# Mutations of a nanobody against an Aquiflexum gelatinilyticum DUF3253 protein

The target is a DUF3253 domain-containing protein from Aquiflexum gelatinilyticum, possibly a single domain of it: MANFPDSENPNILTLAIMEMCRVRKGEEFRPEDVVKWLFPESWEYFVEDVHAAMDDLQKKGKIEVLENGEPVCSEGFANADLRIRSKS

The starting binder is a 122-residue nanobody: QVQLQESGGGLVQAGDSLRLSCTTSGSISSLNPMGWFRQAPGEEREFGASITDSGITNYADSVKGRFTISRDNAKNTVYLQMNSLKAEDTAVYYCAAWRLLRSGGSGEARYWGQGTQVTVSS

This is the structural model for those sequences.
Amino acid sequence: MANFPDSENPNILTLAIMEMCRVRKGEEFRPEDVVKWLFPESWEYFVEDVHAAMDDLQKKGKIEVLENGEPVCSEGFANADLRIRSKS
Amino acid sequence: QVQLQESGGGLVQAGDSLRLSCTTSGSISSLNPMGWFRQAPGEEREFGASITDSGITNYADSVKGRFTISRDNAKNTVYLQMNSLKAEDTAVYYCAAWRLLRSGGSGEARYWGQGTQVTVSS
């Protein structure tokens, strides 16, 4: 039986971020909102993971990351005030 | 290792209903959340629905009100009841799950099924 290699399977948090972009219709949201949505009882354990997914999407040009309303280059540092907005 | 197996796909007409099942080879209690994603031809895989071990559900806007996710822990199975199907629901539907980790776990999906085709004729 053929297994799906990890490189062919998308990161679920990346897909969840993109869905929240669609739901929010261009309004900004926190990366934590995504994991609170998926894991409401255990979201704190996934904060680092959702920031990593955010960084990946930003690197690929799929989203904007904002701090205090201004675009920034996220590097995965623990800062609670980052926001995500869909690009264009 | 947990294996996920989808079933219940098929060819139906617009307006019809289908129920998909995702059965796990191991205990479902270690998987939180579980969910359904779908991929139409030529498109990226997208979120459809998710359910936590406590029963909290979430849905994509495109399926909200038409699809219902549920779980049966005794059967180690998650279901997706799809009502009022539309041609745009045509896709391969994948079951996915995370393993619950208490100490800074990965948010990456730990497990994906092989997919089941749903085709909705207009």

The target site includes helical stretches bearing Ile12, Leu15, Trp37, Leu38, Tyr45, Phe46 and Asp49, with loops contributing Asn11 and Phe39 to Glu41. Numbering is sequential along each chain and follows no antibody scheme. All structures and binding changes described here are computed, not observed.

Each mutant is made from, and compared with, the best design so far, called the reference. Initially this is the starting nanobody, which has no reliably modelled binding pose.

## W98K and R110D

Were the binder to take on W98K and R110D, the predicted result would be a large improvement in binding. A defined pose emerges for these CDR3 residues. Lys98 lies against the target's Ile12, Leu13 and Phe46, while Asp110 touches Ile12 and hydrogen-bonds to its backbone. Lysine's flexible hydrocarbon stem may fit where a rigid indole cannot, although the two contributions are not separable. This mutant becomes the reference.

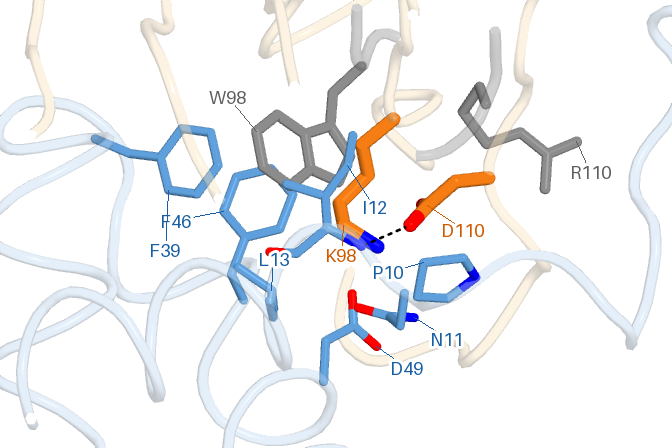
W98K and R110D near target Ile12, Leu13 and Phe46, with old side chains gray, new ones orange and target residues blue. Dashes in these pictures mark polar contacts in a single prediction; the text counts only contacts that most of the models share.

## N58I and D110L

In the model, N58I with D110L appears strongly detrimental to binding. In the reference, Asn58 of CDR2 hydrogen-bonds to both the backbone and side chain of target Trp37, and Asp110 bonds to the backbone of target Ile12. Aliphatic side chains can form neither kind of bond, which may explain why no dependable pose remains.

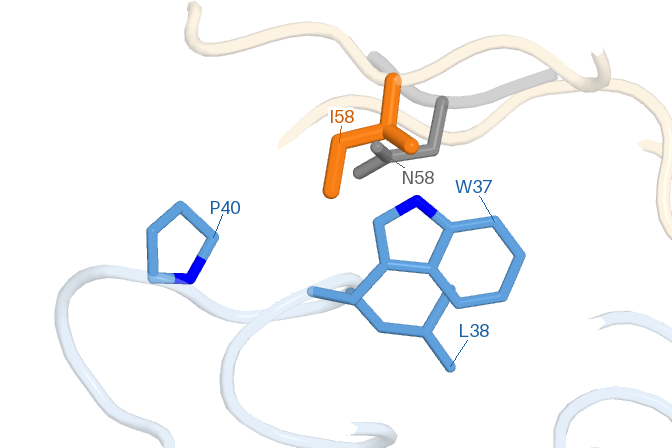
N58I beside target Trp37, Leu38 and Pro40.

## K98W and G105S

Taken together, K98W and G105S are predicted to disfavor binding heavily. The first removes the lysine lying on target Ile12, Leu13 and Phe46. The second alters a CDR3 glycine that shares a backbone hydrogen bond with target Tyr45. As in the starting design, which also has Trp98, the binder cannot be placed reliably, so the bulky ring is a plausible suspect.

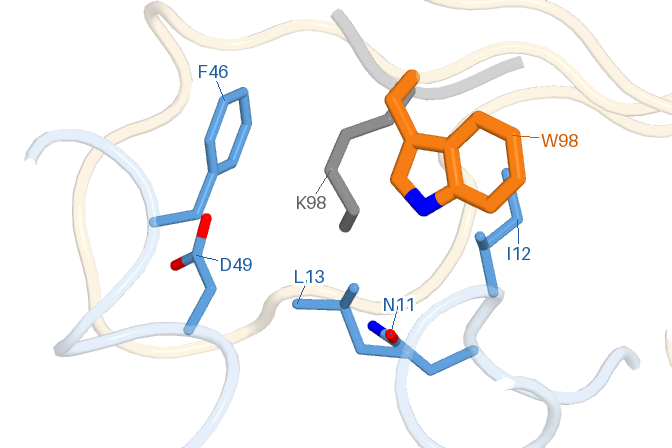
K98W, overlaid on the reference pose, near target Ile12, Leu13 and Phe46.

## L100I and G104L

Once L100I and G104L are introduced, binding is expected to fall far below that of the reference. In CDR3, Leu100 rests on target Phe46 and Gly104 only grazes target Tyr45. The mutant has no settled pose, perhaps because branching near the backbone and the loss of a flexible glycine reshape the loop.

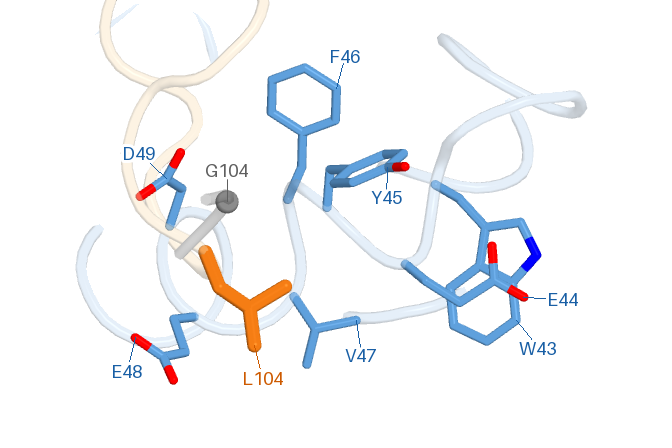
G104L, overlaid on the reference pose, near target Tyr45 and Phe46.

## S50P and L100V

Versus the reference, the S50P and L100V mutant is predicted to be much the weaker binder. Val100 keeps target Phe46 and adds Tyr45, but CDR2's Pro50 loses serine's slight contact with target Leu38, and the pose shifts. Binder Ile56 leaves target Pro40 and Glu41, and Asn58 loses its bond to the Trp37 side chain. Binder Asp53 gains contacts with target Phe39 and Ser42 but approaches the like-charged Glu41. Proline may distort the strand supporting CDR2.

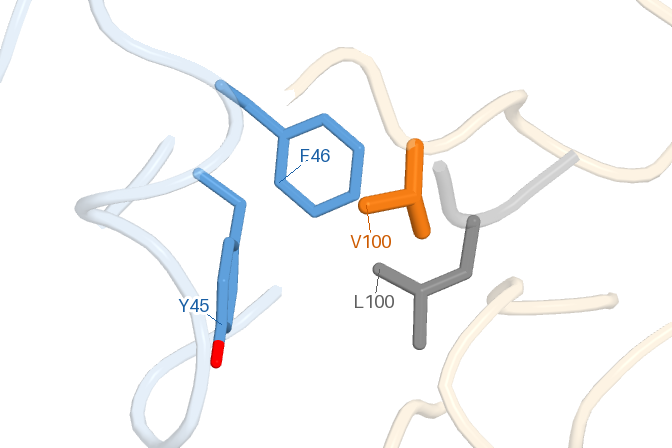
L100V against target Tyr45 and Phe46.

## S50R and D110G

Were the binder to adopt S50R and D110G, the model would anticipate a severe loss of binding. No reliable pose is found. Arginine may be too large for the place Ser50 occupies beside target Leu38, and glycine lacks the carboxylate suited to the backbone of target Ile12. Either could be responsible.

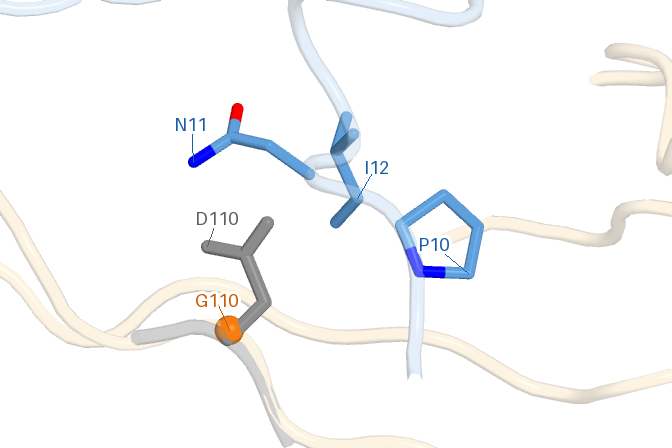
D110G, overlaid on the reference pose, near target Pro10, Asn11 and Ile12.

## G105S and E108Y

G105S with E108Y appears beneficial to predicted binding. Glu108 has no lasting target contact, whereas Tyr108 hydrogen-bonds to the backbone of target Tyr45 and lies against Phe46 and Asp49. Ser105 gives up glycine's bond to Tyr45 and merely brushes target Glu48.

Elsewhere, binder Lys98 gains a hydrogen bond to target Asn11 and a salt bridge with Asp49, and binder Phe47 reaches target Ala16, although Leu100 leaves Phe46. Exchanging an acid for an aromatic ring plausibly suits this partly acidic, partly aromatic patch. The tolerance of Ser105 also strengthens the earlier suspicion of Trp98. Both mutations enter the reference.

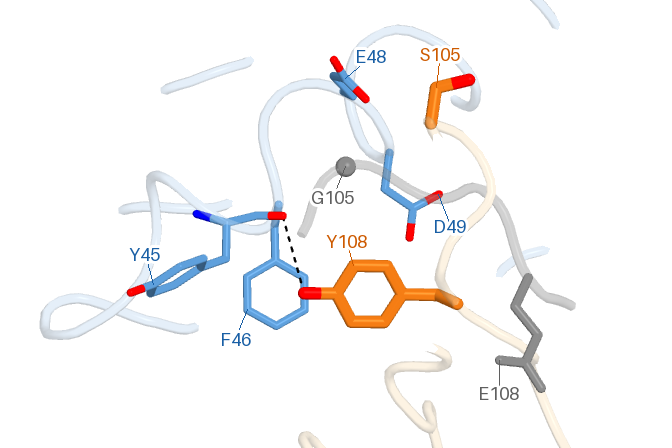
E108Y and G105S beside target Tyr45, Phe46, Glu48 and Asp49.

## N58I and D110E

As a pair, N58I and D110E are computed to disfavor binding strongly, leaving no credible pose. Isoleucine again removes the hydrogen bonds to target Trp37. Glutamate preserves the charge at binder position 110 but may be too long to meet the backbone of target Ile12, a possibility that the accompanying N58I leaves unresolved.

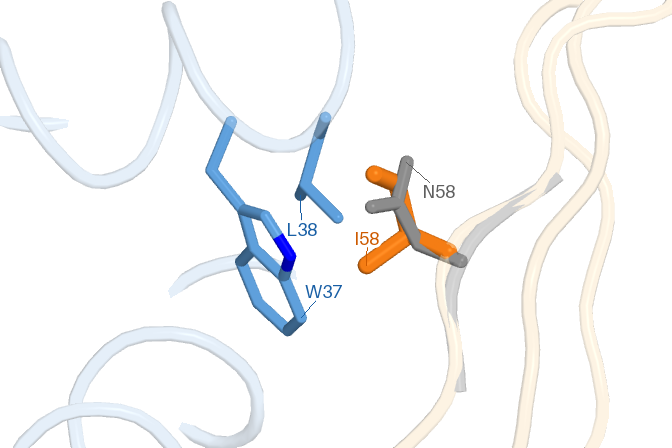
N58I, overlaid on the reference pose, beside target Trp37 and Leu38.

## P33G and I56Y

With P33G and I56Y in place, binding is expected to stay about level with the reference. In CDR1, Gly33 retains little of proline's contact with target Phe39, and in CDR2, Tyr56 keeps target Pro40 but not Glu41. Binder Asn32 moves from target Phe39 to Phe46, Lys98 picks up Phe39, and Phe47 loses Leu15 and Ala16. These changes may roughly cancel, and the reference is retained.

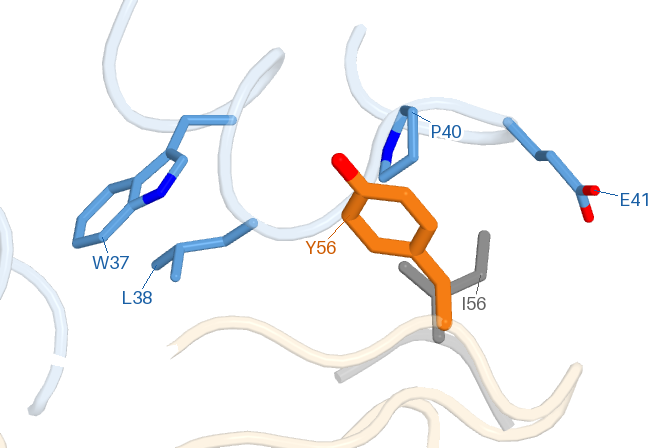
I56Y near target Pro40 and Glu41.

## A96S and A97L

Against the reference, the A96S and A97L mutant is probably a far weaker binder, by prediction. Local contacts do not explain this, since CDR3 position 96 still rests on target Ile12 and position 97 still skims it. However, binder Asn32 loses target Phe39, and Phe47 loses Leu15 and Ala16, suggesting that added polarity or bulk at the loop's base unseats the wider interface.

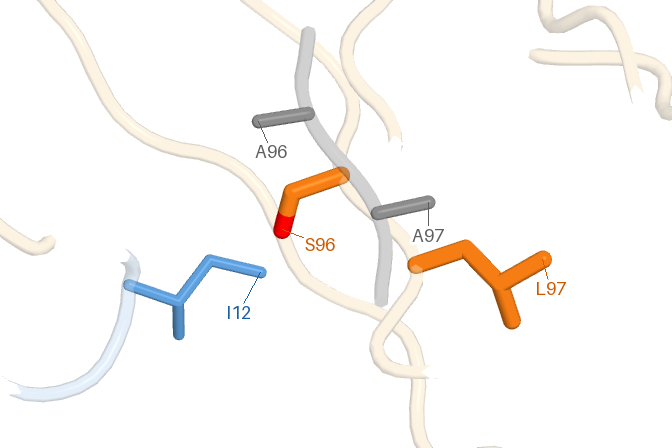
A96S and A97L beside target Ile12.

## P33K and Y108G

Were P33K and Y108G adopted, the computed result would be a major loss of binding. Lysine brings a charge to the binder's contact with target Phe39, while glycine removes the ring that meets target Tyr45, Phe46 and Asp49. Either change could account for the lack of a defined pose.

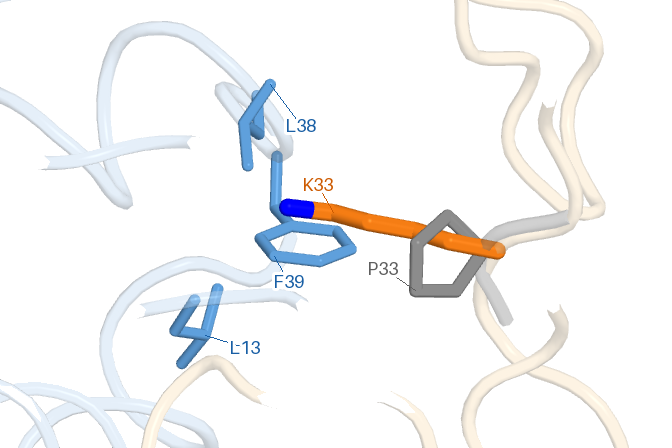
P33K, overlaid on the reference pose, near target Leu13, Leu38 and Phe39.

## N32H and N58I

N32H with N58I appears highly detrimental to modelled binding. His32 in CDR1 touches target Phe39 as asparagine does, but the binder adopts a different pose. Ile58 lies against target Ala16, Glu19 and Trp37 without asparagine's hydrogen bonds, suggesting that nonpolar contact is a poor substitute for them.

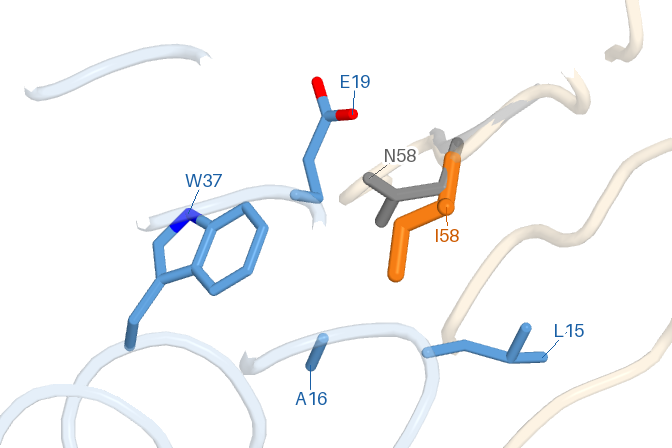
N58I near target Ala16, Glu19 and Trp37, with the reference binder overlaid on the new pose.

## T52R and N58V

Jointly, T52R and N58V are predicted to disfavor binding severely, and the pose becomes uncertain. Thr52 of CDR2 sits against target Phe39, where a long, charged arginine may not fit. Valine, like isoleucine, offers no side-chain hydrogen bond to target Trp37.

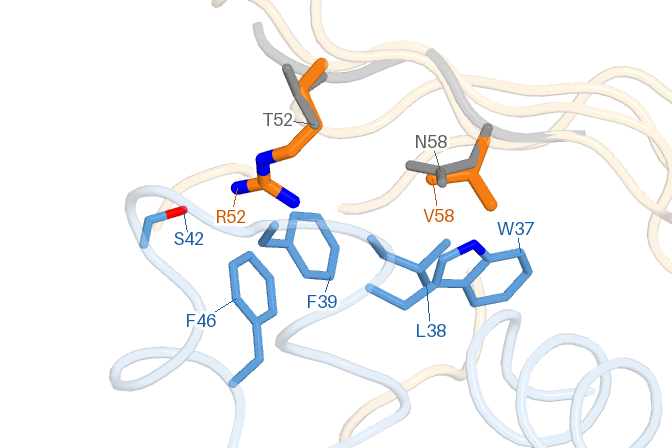
T52R and N58V, overlaid on the reference pose, near target Trp37, Leu38 and Phe39.

## N58F and Y108R

Once N58F and Y108R are made, binding is expected to drop steeply relative to the reference, with no trustworthy pose. Phenylalanine cannot reproduce asparagine's bonds to target Trp37. Arginine might in principle pair with target Asp49, but it sacrifices the aromatic contact with Phe46.

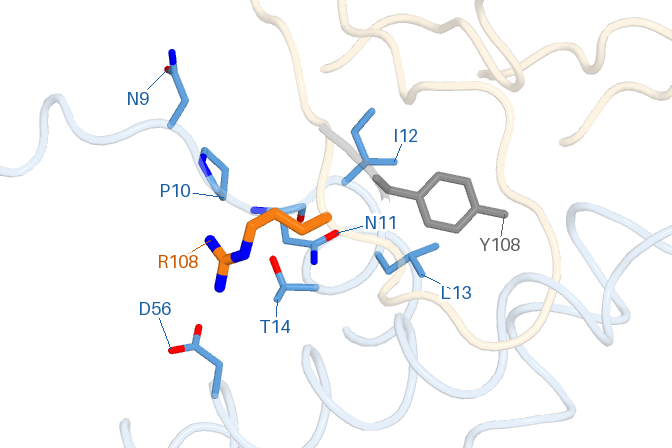
Y108R, overlaid on the reference pose, with target Asn11, Ile12, Leu13 and Asp56.

## N32H and S54I

Compared with the reference, the N32H and S54I mutant is predicted to bind far more weakly, and it cannot be positioned with confidence. Isoleucine removes the CDR2 hydroxyl that hydrogen-bonds to target Glu41. His32, replacing the asparagine beside target Phe39, again accompanies a loss, but its own effect is not isolated.

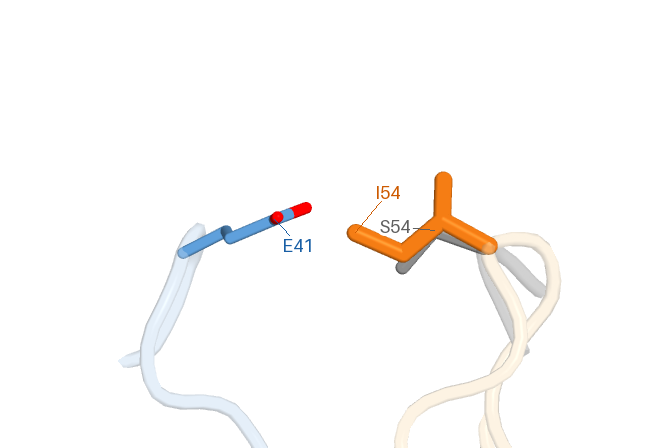
S54I, overlaid on the reference pose, beside target Glu41.

## P33L and N58R

Were the binder to take on P33L and N58R, the predicted result would be an improvement in binding. Leu33 maintains a nonpolar contact with target Phe39. Arg58 loses the bond to the side chain of target Trp37 but keeps the backbone bond, and still lies along Trp37 and Leu38. Unlike isoleucine, valine or phenylalanine, arginine can donate hydrogen bonds, which may explain its acceptance.

Binder Asn32 moves from target Phe39 to Phe46, and Leu100 regains Phe46. The gain cannot be assigned to either mutation alone, and both enter the reference.

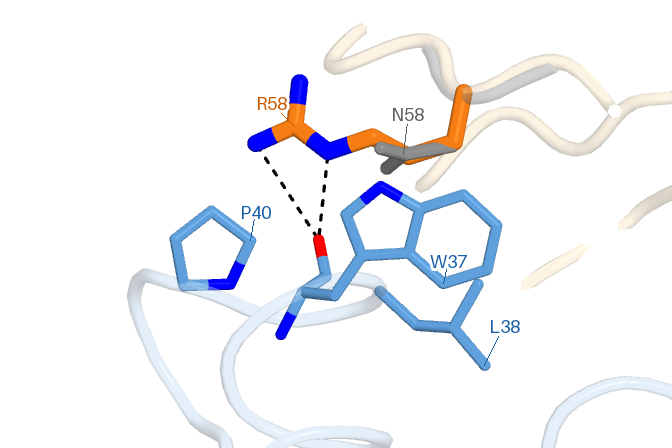
N58R beside target Trp37, Leu38 and Pro40.

## The resulting design

The best design carries P33L, N58R, W98K, G105S, E108Y and R110D. It has a confidently modelled interface and is predicted to bind far better than the starting nanobody.

Its sequence is: QVQLQESGGGLVQAGDSLRLSCTTSGSISSLNLMGWFRQAPGEEREFGASITDSGITRYADSVKGRFTISRDNAKNTVYLQMNSLKAEDTAVYYCAAKRLLRSGSSGYADYWGQGTQVTVSS

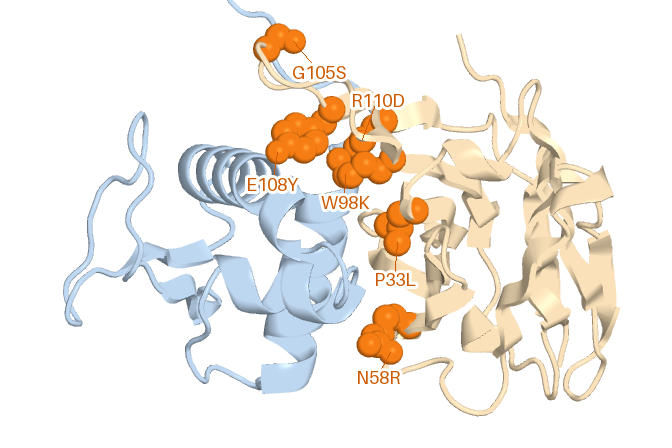
The whole final complex, with the target pale blue, the binder pale orange and side chains that differ from the start as orange spheres.

## What the target asks of a binder

The predictions favor nonpolar cover for the target's hydrophobic residues, secured by hydrogen bonds to its backbone. In CDR3, this means Lys98, whose stem meets target Ile12, Leu13 and Phe46 while its amine reaches Asn11 and Asp49. It also means Tyr108 and Leu100 at target Tyr45 and Phe46, and Asp110 at the Ile12 backbone. In the other loops, they favor a hydrogen-bond donor at position 58 for target Trp37, Ser54 for Glu41, and a nonpolar residue at 33 for Phe39.

The unmutated framework also contributes. Binder Phe37, Phe47 and Trp112 together cover target Ile12, Leu15 and Ala16, while Glu44 and Glu46 form salt bridges with target Lys62 and Arg22, respectively.

Because every mutant carries paired changes, the cautions are inferences. The predictions argue most consistently against hydrophobic residues at binder position 58. They also discourage tryptophan at 98, histidine at 32, isoleucine or valine at 100, and replacement of Ser50, Tyr108, Asp110 or the paired alanines at 96 and 97.